# Supplementary Note: Substitutions in an Antibody Fv Against a PadR Family Transcriptional Regulator

Target, a PadR family transcriptional regulator from Bacillota (possibly one domain of it): MDQEMMKGSIDLILLSLIAQRDAYGYEIIKVLKELSNDTYEMSEGTLYAALKRLEKKGWVESYWQGTEGGRRKYYRLTDEGGVALENKQENWEWMNALVRKSSEGLT

Starting antibody Fv, heavy then light variable domain: VH: EVQLVESGGGLVQPGGSLRLSCAASGFTLSKNNMSWVRQAPGKGLEWVSLIQYRDGITYYADSVKGRFTISRDNSKNTLYLQMNSLRAEDTAVYYCARADKLLGAGIPDVWGQGTLVTVSS VL: DIQMTQSPSSLSASVGDRVTITCQASQDIIEELNWYQQKPGKAPKLLIYDASTLHTGVPSRFSGSGSGTDFTFTISSLQPEDIATYYCQQDYELPLTFGQGTKVEIK

The predicted pose of the binder on its target:
């Protein structure tokens, strides 16, 4: 796994997941493992570092939710986070197009 | 300037009741998680209660659950702690504290000066 | 509940000394650990959050490190105004819990 490429994509991935529904850390790790067909398993350290980065930017916010398993810290997308997600999706598409064009070479 | 000012502490007999107030200025109380934290004389800090700003849901330490009620009055920008069935072990300085949502749900960054509650016969 | 154990319970040091305080959590709390300073007769003051992030306006002689269960708080050069009791606090789950405190004195 390319660590620098994953680092650049983690924020987009997490914002995309949290945009679907509010989630807590273990749930995010499990979903990412499943979506990657068990080829990617994010460590808790990596996940929470990214969540804290997103929280400091005001793109997600944490809150407490009491459940049968105890009081867990959930994360939800803010309005600013929704805008950031859209911008990151657009930049991702632009990057994919640029890589493809660069692979076609010069004529 | 962000400030929290507690009031309402005093001497009360076991089994009695007391209501603490925490007046907030310089920020909107209802847009922040708010906590009560207490400190018995010569002892450490103990979290007591939290009210979550987004949904108004309240959480309590087991030692006070069923006896204490956290609440807020948004029109007065004031947090309250209703303490019933008081016991000697509730004797403490009571602080109110704000958790800035950008720091995270459980990180008190602004504290009041505290108000002393003494439960003694 | 997560128990937080600080060490030492008290210490004395000279002005200019490096001071180190440790905090141990009873379970993995990742980096969800905060440090507070409480001067006699005053309310606690947040110094460090998320294990290592310096709160706004806090002098750079204060620092924190660690993750998982073992955390360290350091004052690089002790000043007379640093006489206080220092507390760690976890915000991984409710109930929020504090260490028992470390009293720092000047020789």
């Amino acid at each position: 796994m390319d660590q620098e490429m994953m680092k650049g994509s983690i924020d987009l991935i997490l914002l995309s997941l949290i945009a679907q529904r509010d989630a807590y850390g273990y749930e995010i790790i499990k979903v990412l493992k499943e979506l990657s067909n068990d080829t990617y398993e994010m460590s808790e350290g990596t996940l929470y570092a990214a969540l804290k980065r997103l929280e400091k930017k005001g793109w997600v916010e944490s809150y407490w939710q009491g459940t049968e398993g105890g009081r867990r810290k959930y994360y939800r997308l803010t309005d600013e986070g929704g805008v950031a997600l859209e911008n990151k999706q657009e930049n991702w598409e632009w990057m994919n197009a640029l890589v493809r064009k660069s692979s076609e070479g010069l004529t | 300037e962000v400030q929290l000012v507690e009031s309402g502490g005093g001497l009360v007999q076991p089994g009695g009741s007391l209501r603490l107030s925490c007046a907030a200025s310089g920020f909107t109380l209802s847009k922040n998680n708010m906590s009560w934290v207490r400190q018995a004389p010569g002892k450490g800090l103990e979290w007591v209660s939290l009210i979550q700003y987004r949904d108004g849901i309240t959480y309590y330490a087991d030692s006070v659950k069923g006896r204490f009620t956290i609440s807020r009055d948004n029109s007065k920008n004031t947090l309250y702690l209703q303490m019933n069935s008081l016991r000697a072990e509730d004797t403490a300085v009571y602080y109110c504290a704000r958790a800035d949502k950008l720091l995270g749900a459980g990180i008190p960054d602004v504290w009041g000066q505290g108000t002393l509650v003494t439960v003694s016969s | 509940d997560i128990q937080m154990t600080q060490s030492p319970s008290s210490l004395s040091a000279s002005v200019g000394d490096r001071v180190t305080i440790t905090c141990q959590a009873s379970q993995d709390i990742i980096e969800e650990l905060n440090w507070y300073q409480q001067k006699p007769g005053k309310a606690p003051k947040l110094l460090i959050y998320d294990a290592s992030t310096l709160h706004t306006g806090v002098p750079s002689r204060f620092s924190g490190s660690g993750s998982g269960t073992d955390f360290t708080f350091t004052i690089s050069s002790l000043q007379p105004e640093d006489i206080a009791t220092y507390y760690c606090q976890q915000d991984y789950e409710l109930p929020l819990t504090f260490g028992q405190g470390t009293k720092v004195e000047i020789k």

## The target face and the starting contacts

PadR family proteins are DNA-binding regulators of transcription. H: marks the antibody heavy chain and L: the light chain; residues are numbered sequentially along each chain, and residues without a prefix belong to the target. Every structure here is computed, and so is every effect on binding, which rests on how a structure prediction model rates the interface; nothing is measured.

The site combines a helical stretch (Glu44 to Lys56), strand residues (Glu61 to Gln65, and Lys73 to Arg76) and the glycine-rich loop leading to Arg71. It is rich in lysine and arginine, with Trp64 and Tyr48 as aromatic surfaces and Glu61 as an acidic spot.

In the starting design, H:Leu50, H:Tyr59, L:Leu94 and L:Leu96 pack against Trp64. H:Arg54 pairs with Glu61 but also sits near the like-charged Arg76. L:Glu32, L:Asp50 and L:Asp91 form salt bridges with Lys52, Lys73 or both.

## The Trp64 strand and its surroundings

Trial 1. Introduce H:p.Leu103Gly with L:p.Tyr92Glu and what you get is a large predicted decline in binding. H:Leu103, in CDR-H3, lies at the margin of Lys52 and Glu55; L:Tyr92, in CDR-L3, lies near Trp64 and Lys73. The variant has no reliable modelled placement, so its new contacts cannot be read. Both substitutions remove apolar surface, a possible cause, but their effects are not separated. The starting design remains the incumbent.

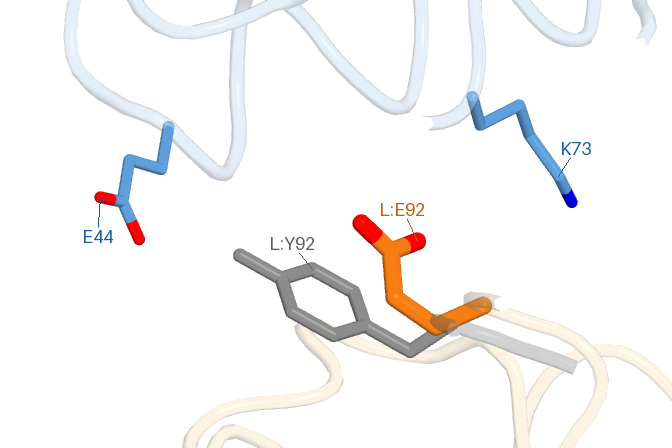
Close-up of L:p.Tyr92Glu near target Glu44 and Lys73, with the old side chain gray, the new one orange and target residues blue. These views use one predicted model apiece and draw its polar contacts as dashes; some don't hold up in repeat predictions, and the text doesn't count them.

Trial 2. In silico, H:p.Arg54Lys, H:p.Leu103Ile, L:p.Glu32Asp and L:p.Leu96Tyr together should lower affinity for the target. H:Lys54 packs on Tyr63 and Arg76 but loses the salt bridge with Glu61. H:Ile103 keeps only a marginal contact with Glu55, while L:Asp32 preserves the salt bridges with Lys52 and Lys73. L:Tyr96 loses the packing on Trp64, perhaps because the larger, more polar side chain suits that place less well. The starting design stays the incumbent.

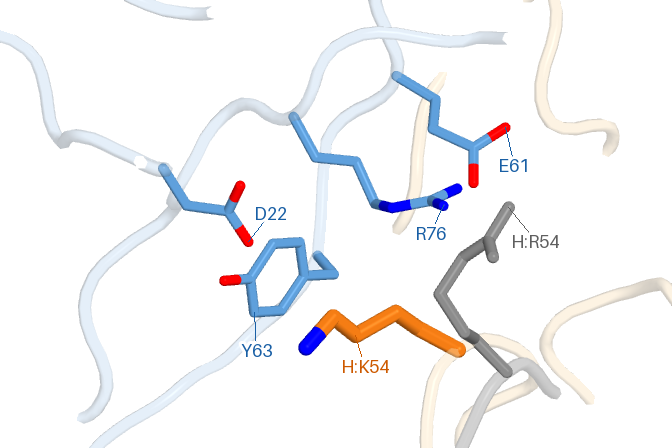
Close-up of H:p.Arg54Lys beside target Asp22, Glu61, Tyr63 and Arg76.

Trial 3. The variant H:p.Arg54Tyr with H:p.Tyr59Arg is annotated, by prediction, as affinity-enhancing. Both positions are in CDR-H2. H:Tyr54 gives up the salt bridge with Glu61 and packs on Tyr63 and Arg76. H:Arg59 trades packing on Trp64 and Arg71 for a side-chain hydrogen bond to the backbone of Gly69. Elsewhere, H:Lys101 now pairs with Glu61 and L:Asp1 with Arg71. Removing a positive charge from beside Arg76 may help, though the pair cannot be credited separately. This variant becomes the incumbent.

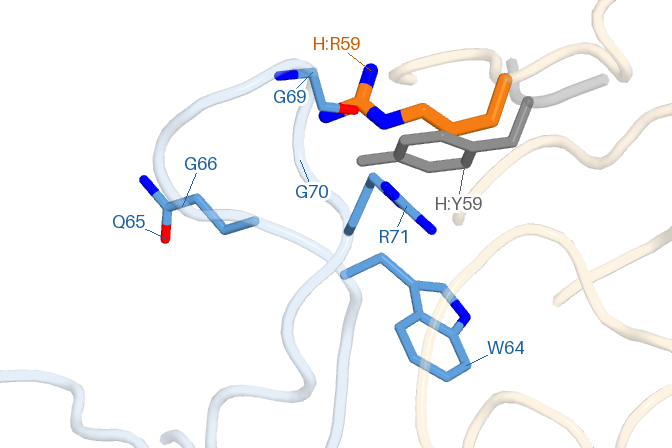
Close-up of H:p.Tyr59Arg near target Trp64, Gly69, Gly70 and Arg71.

## The Glu61 edge and the Tyr63–Trp64 backbone

Trial 4. In the event of H:p.Gln52Glu with H:p.Lys101Pro, affinity for the target will probably decrease, and by a large margin. H:Gln52, in CDR-H2, packs on Trp64 and hydrogen-bonds to its backbone; H:Glu52 keeps only slight contact there. H:Pro101, in CDR-H3, cannot form the salt bridge that H:Lys101 makes with Glu61. Losing these polar contacts together may explain the drop, without showing which matters more. The trial 3 design stays the incumbent.

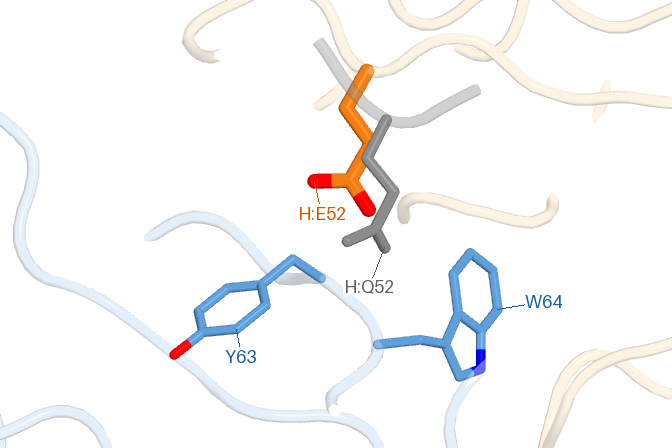
Close-up of H:p.Gln52Glu beside target Tyr63 and Trp64.

Trial 5. Introduce H:p.Tyr53Asn with L:p.Asp50Glu and what you get is no predicted shift in binding. H:Tyr53, in CDR-H2, packs on and hydrogen-bonds to Glu61; the smaller H:Asn53 hardly reaches it. L:Glu50, in CDR-L2, still packs on Lys52 but no longer forms the salt bridge. H:Arg59 gains a hydrogen bond to the Trp64 backbone, which may offset some of the loss. The incumbent is unchanged.

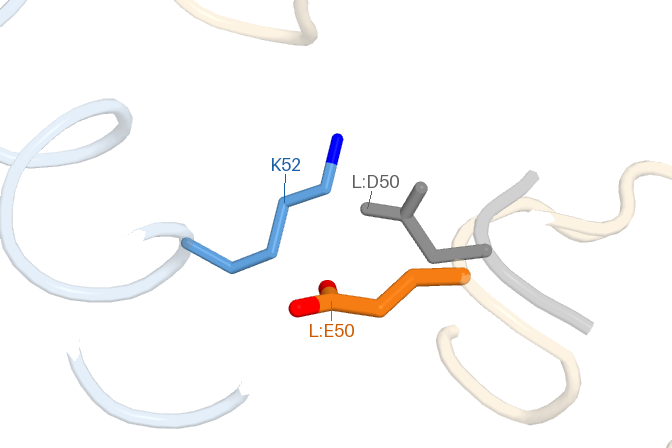
Close-up of L:p.Asp50Glu beside target Lys52.

Trial 6. In silico, H:p.Tyr53Lys, H:p.Tyr54Arg, H:p.Lys101Pro and L:p.Glu32Asp together should not alter affinity for the target. H:Lys53 forms a salt bridge with Glu61 as H:Pro101 gives one up. H:Arg54 pairs with Asp22 but returns a positive charge to the vicinity of Arg76. L:Asp32 again keeps its salt bridges with Lys52 and Lys73. The moved charge on Glu61 offers a plausible balance. The trial 3 design is still the incumbent.

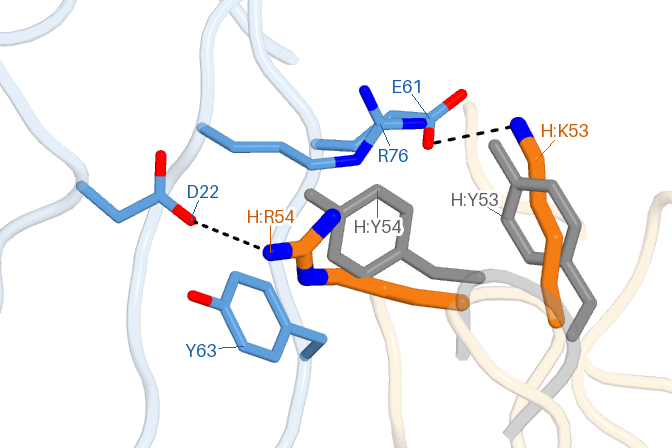
Close-up of H:p.Tyr54Arg and H:p.Tyr53Lys beside target Asp22, Glu61, Tyr63 and Arg76.

Trial 7. The variant H:p.Arg59Tyr with H:p.Gly106Asp is annotated, by prediction, as affinity-lowering. H:Tyr59 restores the starting residue, with its packing on Trp64 and Arg71 and its hydrogen bond to the Trp64 backbone, but the link to Gly69 goes. H:Asp106, in CDR-H3, adds contacts with Trp64, yet H:Ala105 stops packing there and L:Asp1 loses its salt bridge with Arg71. These losses elsewhere may outweigh the local gains. The incumbent does not change.

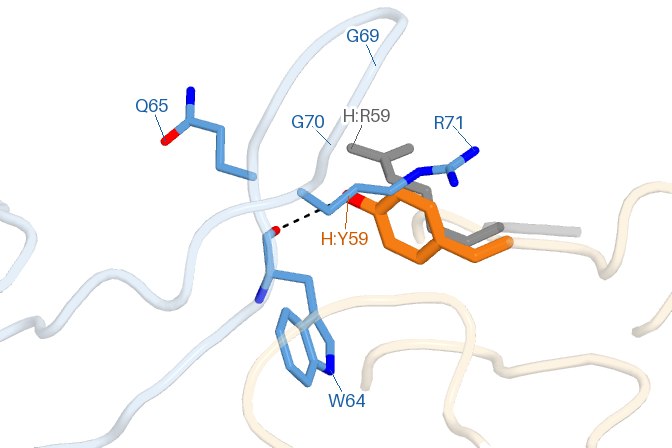
Close-up of H:p.Arg59Tyr near target Trp64, Gly69, Gly70 and Arg71.

Trial 8. In the event of H:p.Gln52Glu, H:p.Gly104Ser and L:p.Glu93Met, affinity for the target will probably decrease, and strongly. In the incumbent, H:Gln52 holds the Trp64 backbone, H:Gly104 sits close to Glu55 and Ser62, and L:Glu93, in CDR-L3, pairs with Arg71. Methionine cannot supply that charge, one possible contributor. The variant's own placement is too uncertain to show what replaces these contacts. The trial 3 design remains the incumbent.

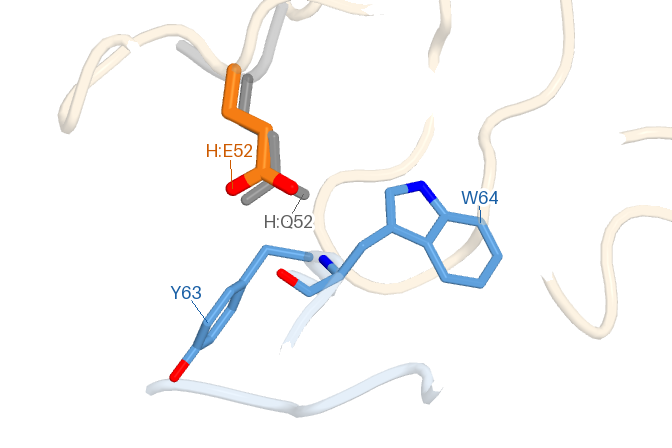
Close-up of H:p.Gln52Glu near target Tyr63 and Trp64, with the variant laid onto the earlier design's pose.

## Arg71, Lys73 and Arg76 across both chains

Trial 9. Introduce H:p.Tyr54Leu, L:p.Asp28Pro and L:p.Leu94Phe and what you get is a predicted decline in binding. H:Leu54 still packs on Tyr63 and Arg76, and L:Phe94 still packs on Trp64 and Arg71. L:Pro28, in CDR-L1, makes no steady contact, although the aspartate it replaces sat near the like-charged Glu44. H:Leu50 loses its packing on Trp64, a plausible cost that no single substitution explains. The incumbent stands.

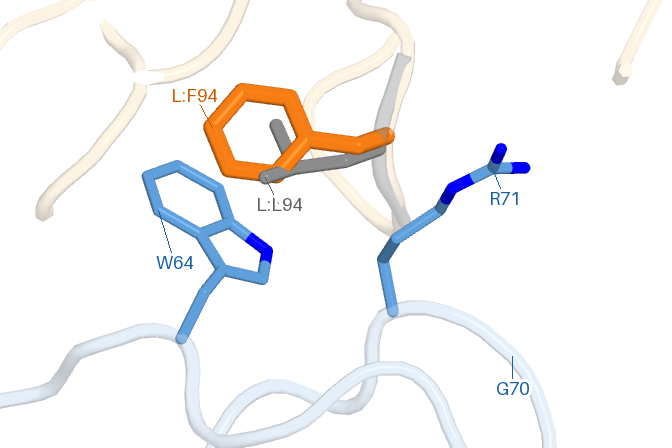
Close-up of L:p.Leu94Phe near target Trp64, Gly70 and Arg71.

Trial 10. In silico, H:p.Tyr53His, H:p.Tyr54Phe, L:p.Asp91Tyr and L:p.Leu96Met together should lower affinity for the target. H:His53 keeps a hydrogen bond to Glu61, and H:Phe54 still packs on Tyr63 and Arg76. L:Tyr91, in CDR-L3, contacts Lys52 and Lys73 but has no charge to replace the aspartate's salt bridge with Lys73. L:Met96 loses the packing on Trp64. Either light-chain loss could contribute. The trial 3 design stays the incumbent.

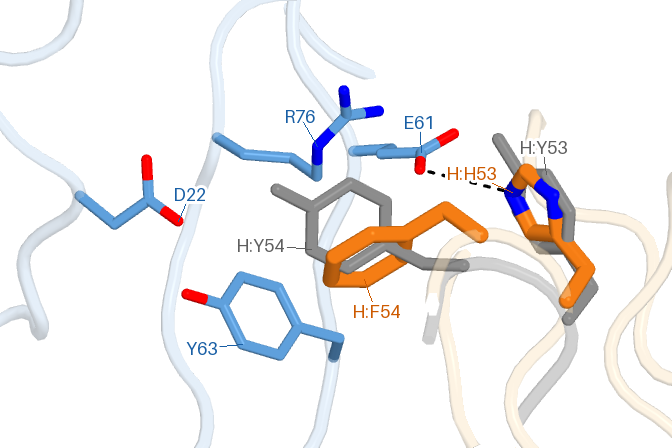
Close-up of H:p.Tyr54Phe and H:p.Tyr53His beside target Asp22, Glu61, Tyr63 and Arg76.

Trial 11. The variant H:p.Lys101Asp with L:p.Asp91Glu is annotated, by prediction, as strongly affinity-lowering. H:Asp101 replaces a salt bridge with a like charge close to Glu61, a likely source of repulsion. L:Glu91 keeps the salt bridge and backbone hydrogen bond with Lys73 and adds packing on Trp64. Nearby, H:Ala105 loses its contacts with Ser62. The charge reversal is the clearer suspect, but the two substitutions are not isolated. The incumbent is retained.

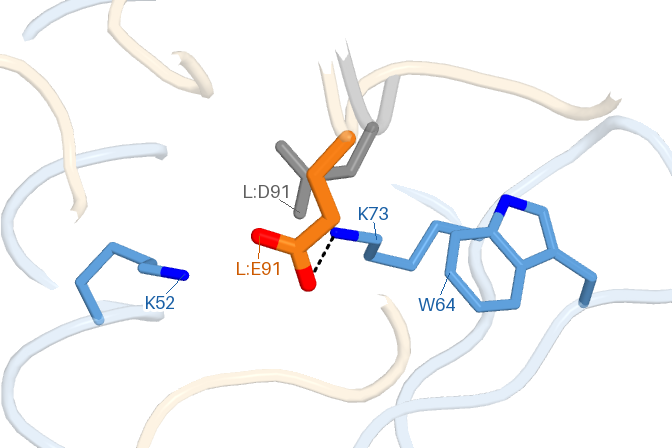
Close-up of L:p.Asp91Glu near target Lys52, Trp64 and Lys73.

Trial 12. In the event of H:p.Leu50Phe, H:p.Tyr54Arg, H:p.Gly104Leu and L:p.Thr53Gln, affinity for the target will probably decrease, by a large margin. H:Leu50 normally packs on Trp64, H:Tyr54 on Tyr63 and Arg76, while H:Gly104 and L:Thr53 make only marginal contacts. All four side chains grow, so crowding is possible, but without a reliable placement the contacts cannot explain the result. The trial 3 design is kept.

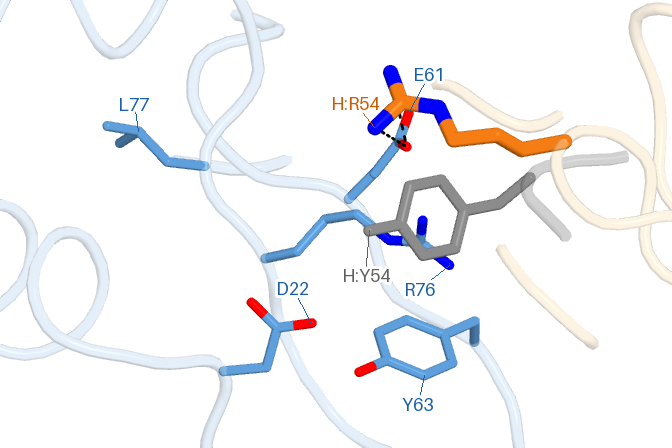
Close-up of H:p.Tyr54Arg near target Asp22, Glu61, Tyr63 and Arg76.

## CDR-H3, the helix and the light-chain loops

Trial 13. Introduce H:p.Gln52Glu, H:p.Ala99Glu, H:p.Gly104Ser and L:p.Ile29Val and what you get is a predicted improvement in binding. H:Ser104 forms hydrogen bonds with Lys52, Glu55, Ser62 and Lys73, where glycine has no side chain to offer. H:Glu52 packs on Tyr63 and retains the hydrogen bond to the Trp64 backbone. H:Glu99 and L:Val29 make no steady target contact. The new polar contacts may underlie the gain, though it belongs to the set. This variant becomes the incumbent.

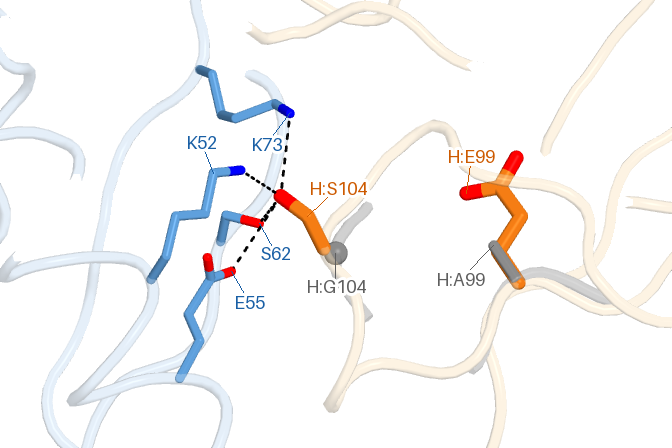
Close-up of H:p.Gly104Ser and H:p.Ala99Glu near target Lys52, Glu55, Ser62 and Lys73.

Trial 14. In silico, L:p.Tyr92His, L:p.Glu93Tyr, L:p.Leu94Glu and L:p.Pro95Gln together should greatly lower affinity for the target. These neighbors in CDR-L3 face Tyr48, Trp64 and Arg71; L:Leu94 packs on the latter two and hydrogen-bonds to Arg71 through its backbone. Putting a charge where leucine packs on Trp64 may be costly, but the variant has no dependable placement and the four effects are entangled. The trial 13 design stays the incumbent.

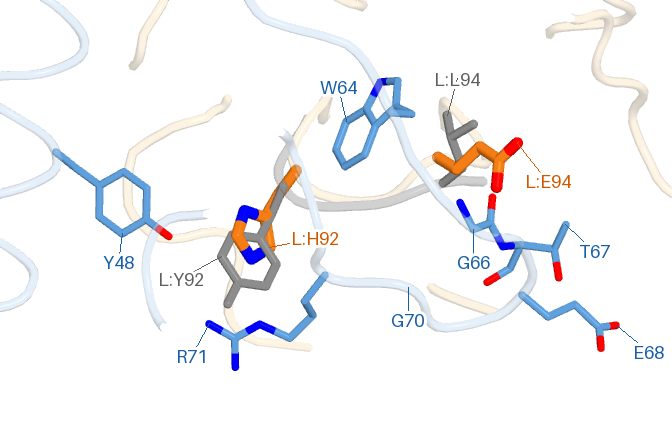
Close-up of L:p.Leu94Glu and L:p.Tyr92His near target Tyr48, Trp64, Gly70 and Arg71.

Trial 15. The variant H:p.Ile57Asn, L:p.Glu31Phe and L:p.Asp50Asn is annotated, by prediction, as affinity-enhancing. L:Phe31, in CDR-L1, packs on Tyr48, Ala49 and Lys52, where L:Glu31 had no steady contact. L:Asn50 still packs on Lys52 without the former salt bridge, and H:Asn57, like the isoleucine before it, does not touch the target steadily. The added aromatic surface on the helix is a plausible reason, not an isolated one. This variant becomes the incumbent.

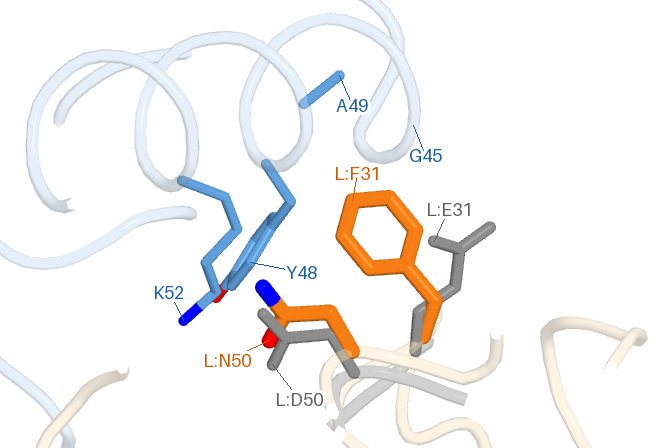
Close-up of L:p.Glu31Phe and L:p.Asp50Asn near target Tyr48, Ala49 and Lys52.

Trial 16. In the event of H:p.Arg59Leu with L:p.Tyr92Leu, affinity for the target will probably stay put. H:Leu59 exchanges the arginine's hydrogen bonds to the backbones of Trp64, Gly69 and Gly70 for packing on Trp64 and Gly69. L:Leu92 still packs on Tyr48, but L:Glu93 loses its salt bridge with Arg71. Apolar packing may compensate for the lost polar contacts. The trial 15 design remains the incumbent.

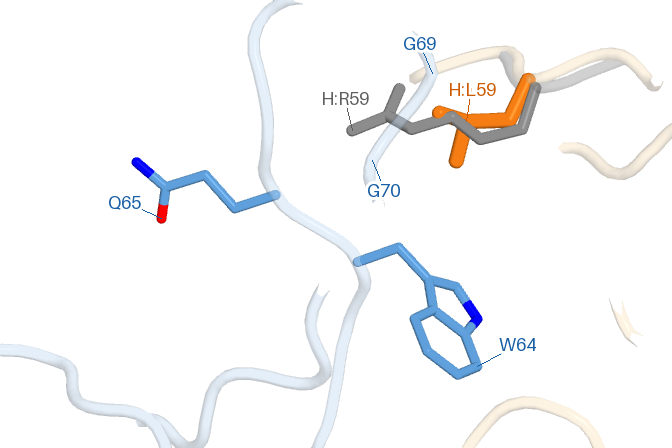
Close-up of H:p.Arg59Leu near target Trp64, Gly69 and Gly70.

The best design overall is therefore the one from trial 15, with far stronger predicted binding than the starting antibody.

Final antibody Fv, heavy then light variable domain: VH: EVQLVESGGGLVQPGGSLRLSCAASGFTLSKNNMSWVRQAPGKGLEWVSLIEYYDGNTRYADSVKGRFTISRDNSKNTLYLQMNSLRAEDTAVYYCAREDKLLSAGIPDVWGQGTLVTVSS VL: DIQMTQSPSSLSASVGDRVTITCQASQDVIFELNWYQQKPGKAPKLLIYNASTLHTGVPSRFSGSGSGTDFTFTISSLQPEDIATYYCQQDYELPLTFGQGTKVEIK

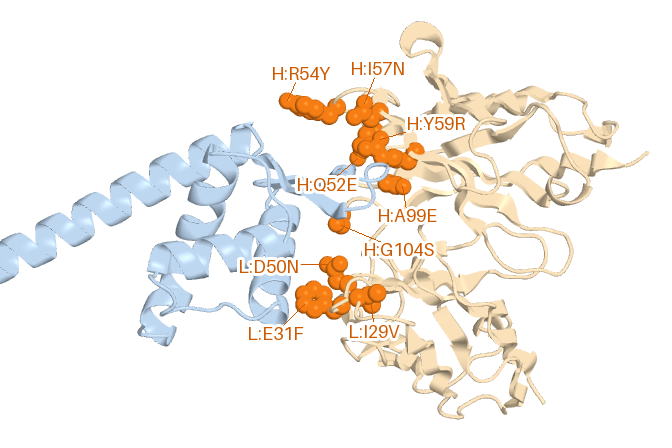
The whole final complex, with the target pale blue, the binder pale orange and the side chains that differ from the start shown as orange spheres.

## What this target asks of a binder

The predictions favor apolar side chains against Trp64: leucine at H:50, L:94 and L:96. Tyrosine and methionine at L:96 both lose that contact, in variants that fare worse. At L:92, tyrosine or leucine can cover Tyr48, whereas glutamate and histidine appear only in sharply weaker sets. Phenylalanine at L:31 extends the helix contact in a favorable set.

Around Lys52 and Lys73, the predictions favor acidic residues at L:32 and L:91, while the salt bridge from L:50 seems dispensable. Serine at H:104 can serve the nearby polar cluster, but it appears in both a failing and a favorable combination, as does glutamate at H:52. Context matters for both.

Near Glu61, a positive charge at H:101 is a sensible choice and an acidic one is best avoided; proline is tolerated in one set but not another. H:53 is permissive, and H:54 accepts tyrosine or arginine in some backgrounds. At H:59, arginine and leucine look comparable in the latest background. Because most substitutions were tested together, these are leanings for design, not proven rules.